Biochemist: A methionine stands out from a helix at this site, with arginines nearby. It belongs to our target, an HTH arsR-type domain-containing protein from Propionibacteriales, possibly just one domain of it.

The target sequence is MPRIIRPDPVPPMSVTIATRVFASEVLVGLIRYYGQNPGSQTEAAAALDLTTQLVSSNTRLLIDAGVVVEQEKGSGRRGGKYAVDKQRVRELADALLRYSLGE

The starting design, a 93-residue minibinder, is SALSSATKAALLELFREIAEEFGLYLRSQGASETMLMSAERRMWLAKKRAVSAMDEAEEEVSEEEAKRKVRRALQEVIAEIRREVREAARESD

Structural biologist: That methionine is the target's M13. Every structure and outcome here is computed, with no laboratory measurement behind it.

Biochemist: Does the binder bind the target better with R27Y?

Structural biologist: Yes, it is predicted to. The arginine, on the binder's first helix, touches the target's V10 and hydrogen-bonds to T16 and the P11 backbone. Tyrosine keeps all that and also rests against the target's R6, where a neutral ring plausibly fits better than another positive charge. This mutant becomes the running best.

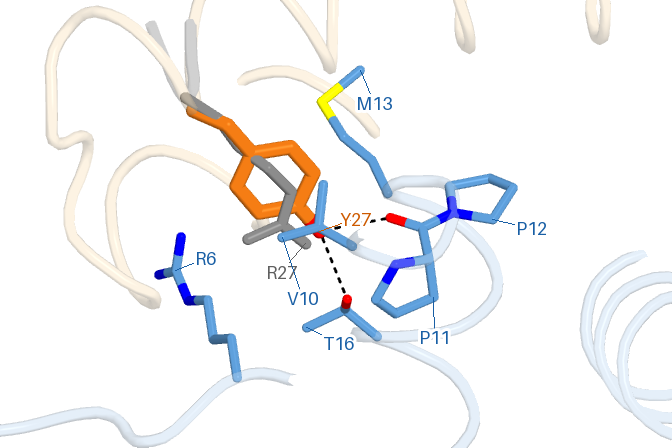
R27Y beside target R6, V10, P11 and T16, with the old side chain gray, the new one orange and target residues blue. Throughout, dashed lines are the polar contacts of just the one model drawn; only those that persist from model to model count as bonds in the text.

Biochemist: Does binding get worse or better with L45R?

Structural biologist: Worse, by the prediction, so leucine stays. Neither residue at this second-helix position keeps hold of the target. The binder's W44 loses touch with target Q87, though the link is uncertain.

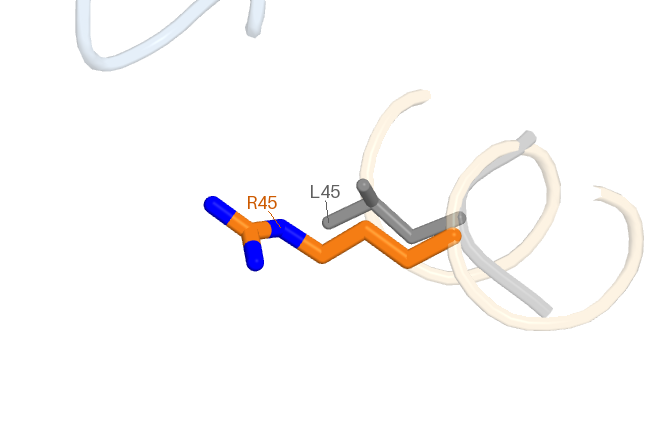
L45R, with no target residue close enough to draw.

Biochemist: Where does M37I land relative to the running best?

Structural biologist: Below it, as modelled, so we keep methionine. From the second helix it lies against the target's I17, D64 and A65, and isoleucine loses A65. A long, flexible side chain probably follows this surface better than a short, branched one.

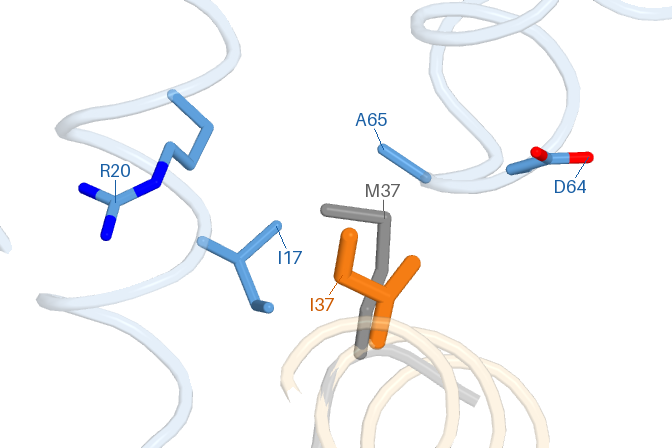
M37I with target I17, R20, D64 and A65.

Biochemist: With S38N, does the binder become less sticky toward the target?

Structural biologist: No, it is predicted to become stickier, and the mutation is carried forward. Neither serine nor asparagine engages the target consistently from this spot on the second helix, and the binder's E40 leaves target I17. The contacts don't explain the gain.

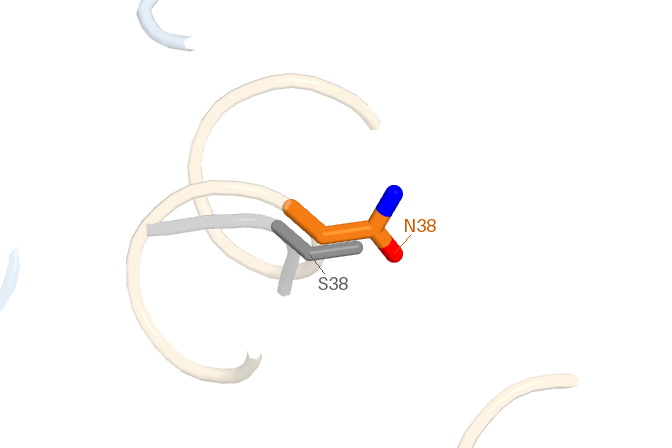
S38N, with no target residue near enough to show.

Biochemist: Does D93Q weaken or strengthen binding?

Structural biologist: Neither; predicted binding is steady. This is the binder's last residue, free of the target with or without its side-chain charge. Aspartate stays.

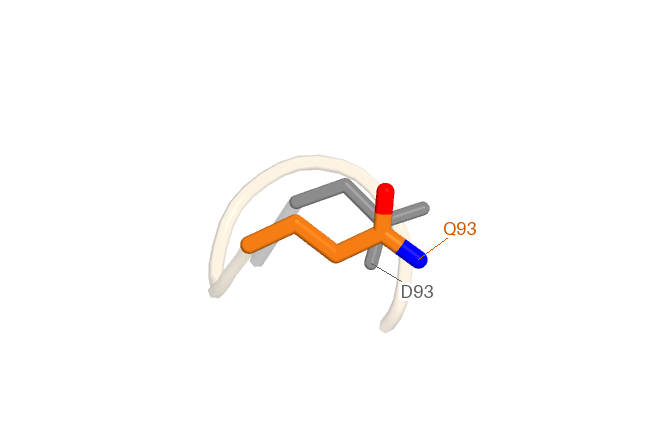
D93Q, with no target residue in drawing range.

Biochemist: What happens to binding if we go with Y27R?

Structural biologist: It is expected to weaken. Restoring arginine preserves the hydrogen bonds to the target's P11 and T16 but gives up the contact with R6. That mirrors the earlier comparison and supports a role for the ring, so tyrosine remains.

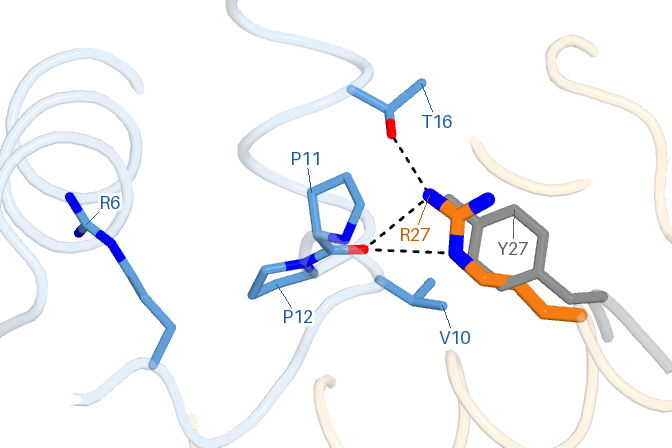
Y27R with target R6, V10, P11 and T16.

Biochemist: Does the binder bind better with E33D?

Structural biologist: No, predicted binding is about the same. At the start of the second helix, glutamate leans on the target's R20 and forms a salt bridge with it. Aspartate pairs with both R6 and R20 but no longer nestles against R20, so gain and loss may cancel. The running best is unchanged.

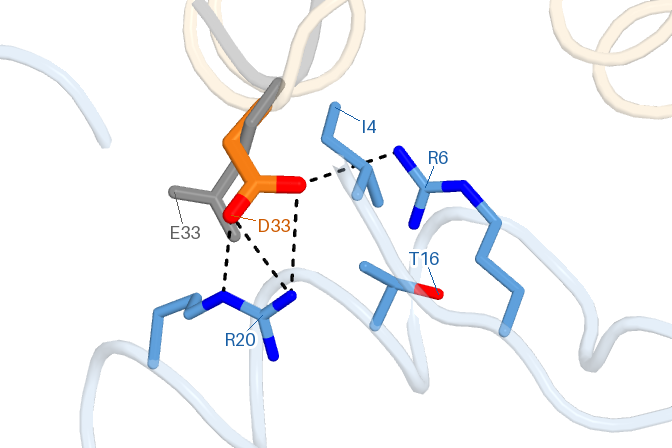
E33D with target R6, T16 and R20.

Biochemist: Is binding worse or better with K48R?

Structural biologist: Most likely worse, going by the prediction. Both residues reach from the second helix to form a salt bridge with the target's D85, so the contacts leave the drop unexplained. We keep lysine.

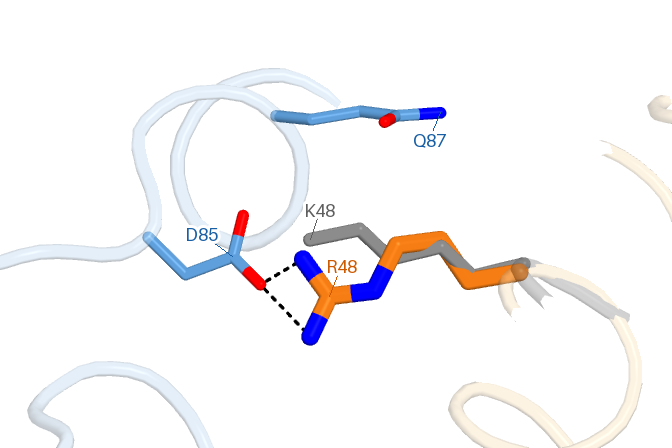
K48R with target D85 and Q87.

Biochemist: Where does the E40S mutant land?

Structural biologist: Above the running best in the prediction, and it takes over. Midway along the second helix, glutamate touches the target's M13, hydrogen-bonds to S14 and forms a salt bridge with R88. Serine gives up S14, keeps M13, adds I17 and hydrogen-bonds to R88. Elsewhere, binder R16 replaces binder K47 as the salt-bridge partner of target E91. A small polar group may fit beside these hydrophobic residues more easily than a larger, charged one.

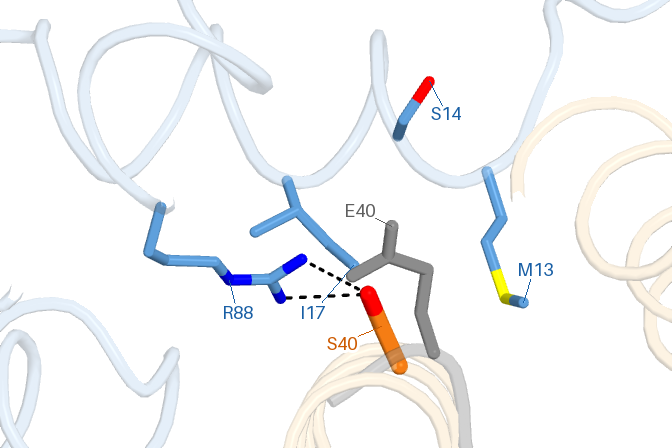
E40S with target M13, S14, I17 and R88.

Biochemist: Does S32W make the binder less sticky?

Structural biologist: Yes, far less sticky, as modelled, so serine stays. It sits in the loop between the first two helices, with no lasting hold on the target. Tryptophan reaches the target's I4, but binder R16 loses its salt bridge to target E91. Perhaps the bulky ring disturbs the loop or shifts how the binder sits.

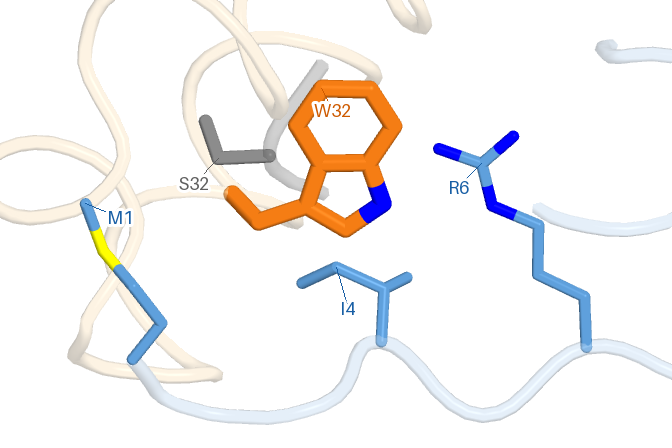
S32W with target M1, I4 and R6.

Biochemist: Does R41E weaken or strengthen binding?

Structural biologist: It weakens predicted binding greatly, and we keep arginine. That second-helix residue touches the target's D64 and G66 and hydrogen-bonds to the D64 backbone. Glutamate loses G66 and the hydrogen bond, and puts a negative charge beside acidic D64, which probably repels it. The bridge from binder R16 to target E91 also goes.

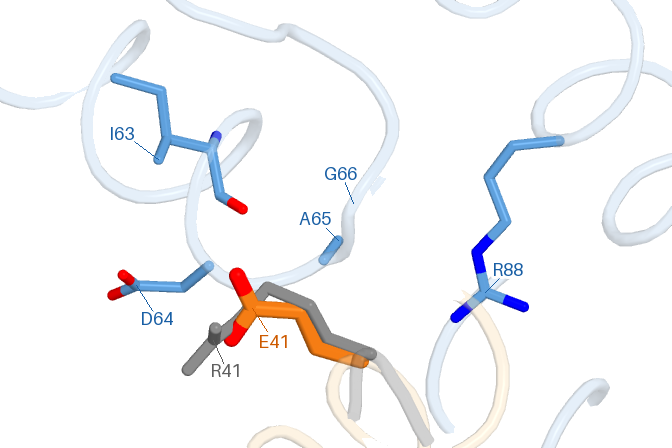
R41E with target D64, A65 and G66.

Biochemist: What happens if we go with E33D on the current running best?

Structural biologist: Predicted binding improves, and the mutation is carried forward. Glutamate engages only the target's R20. Aspartate again pairs with R6 and R20, but now also stays snug against R20, while binder L36 gains target T16. The only sequence difference from the earlier comparison is E40S, which may let the shorter acid settle in.

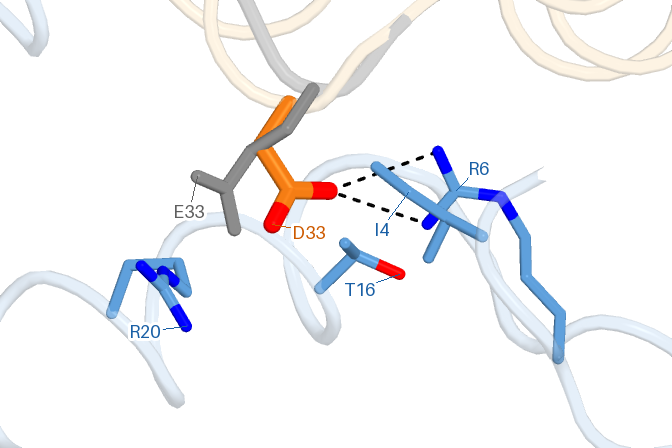
E33D with target I4, R6, T16 and R20.

Biochemist: Does the binder bind better with A31V?

Structural biologist: No, it is predicted to bind worse, so alanine stays. The backbone of this loop residue hydrogen-bonds to the target's R6. Valine loses that bond, and binder D33 sits less closely against target R20. The loop may have little room for a larger side chain.

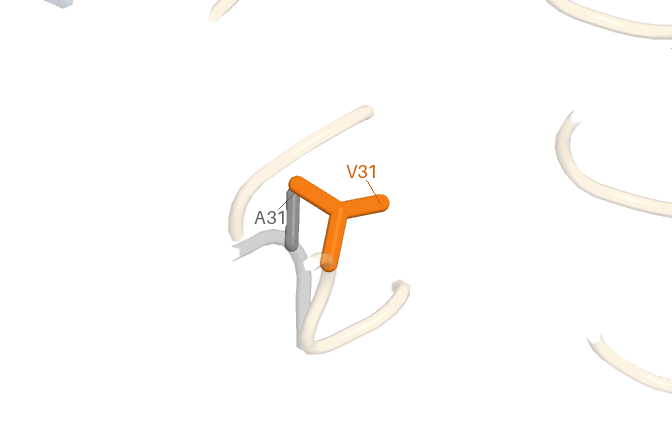
A31V, with no target residue close enough to draw.

Biochemist: And is binding worse or better with A31L?

Structural biologist: Worse, the prediction says. Leucine keeps the backbone bond to target R6, while binder L36 slips off target T16. Losing the bond therefore cannot explain both results, and extra bulk is the likelier common cause. Alanine remains.

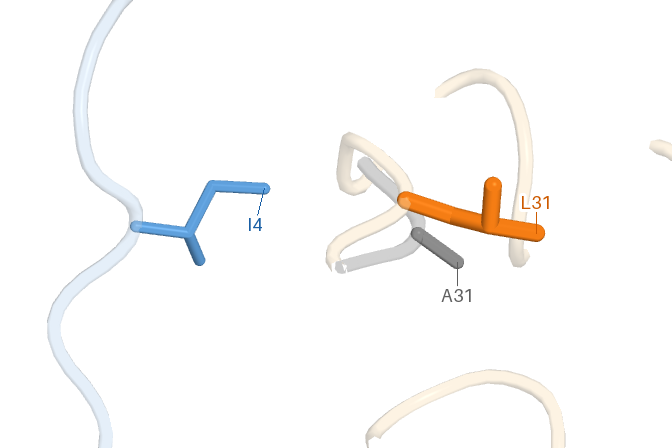
A31L with target I4.

Biochemist: Where does L45R land against the present running best?

Structural biologist: On par, as computed. Leucine stays clear of the target, and arginine only grazes its I63, V68 and V69. The earlier penalty is absent, but neither background shows a benefit, so we keep leucine.

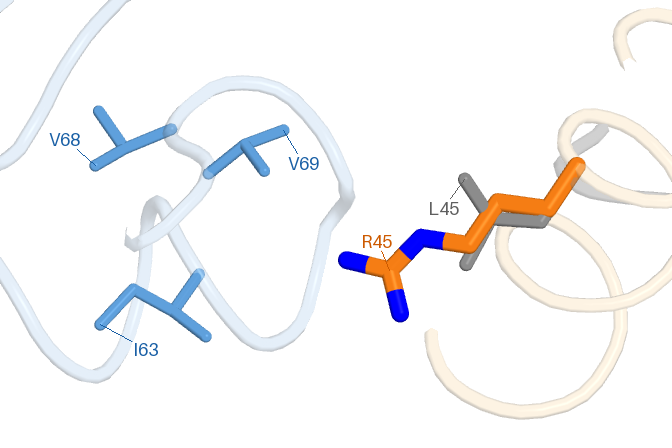
L45R with target I63, V68 and V69.

Biochemist: With L36E, is the binder less sticky?

Structural biologist: Yes, less sticky in the prediction, so leucine stays. From the second helix it covers the target's M13, T16 and I17. Glutamate abandons them for a salt bridge with R6, and binder Y27 loses its hydrogen bonds and its contact with target M13. The new charge pair apparently cannot repay the lost hydrophobic cover.

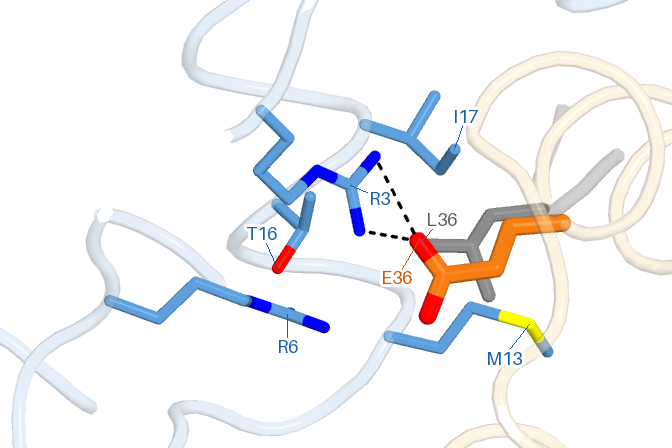
L36E with target R6, M13, T16 and I17.

Biochemist: Does E20F weaken or strengthen binding?

Structural biologist: It is predicted to weaken it, and glutamate stays. Both residues touch the target's P12 from the first helix, so the ring finds no new partner. Binder D33 loosens against target R20, but the contacts offer no clear cause.

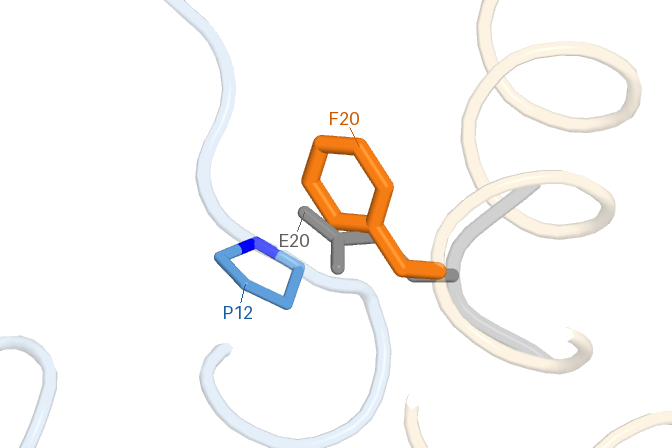
E20F with target P12.

Biochemist: Which design is best overall?

Structural biologist: The one combining R27Y, E33D, S38N and E40S. It is predicted to bind far better than the start, with a confidently modelled interface.

Its sequence is SALSSATKAALLELFREIAEEFGLYLYSQGASDTMLMNASRRMWLAKKRAVSAMDEAEEEVSEEEAKRKVRRALQEVIAEIRREVREAARESD

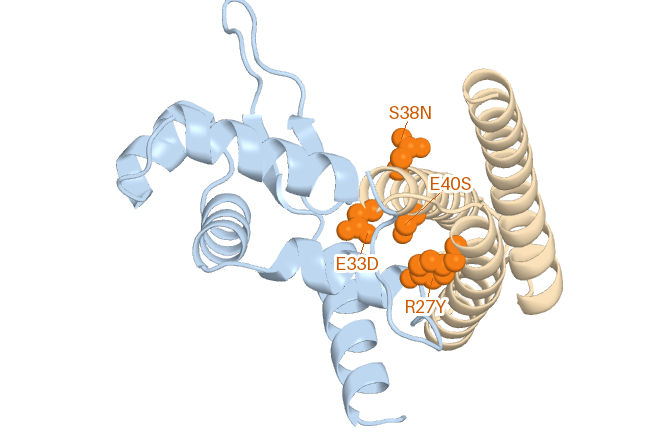
The final complex, with the target pale blue, the binder pale orange and side chains that differ from the start as orange spheres.

Biochemist: So what does this target want from a binder?

Structural biologist: The predictions favor hydrophobic cover for the target's M13 and I17, supplied by binder L36 and the flexible M37, with a small polar serine at 40 reaching target R88. They favor tyrosine at 27 along the target's R6-to-T16 stretch and, with S40 present, aspartate at 33 between target R6 and R20. Binder R41 suits target D64, and lysine at 48 suits target D85 better than arginine does. Asparagine at 38 is favored for unclear reasons. Binder L12, R16 and W44 also meet the target around E91, though no mutation tests them.

The predictions argue against acids at binder positions 36 and 41, isoleucine at 37, phenylalanine at 20, and bulk at loop positions 31 and 32.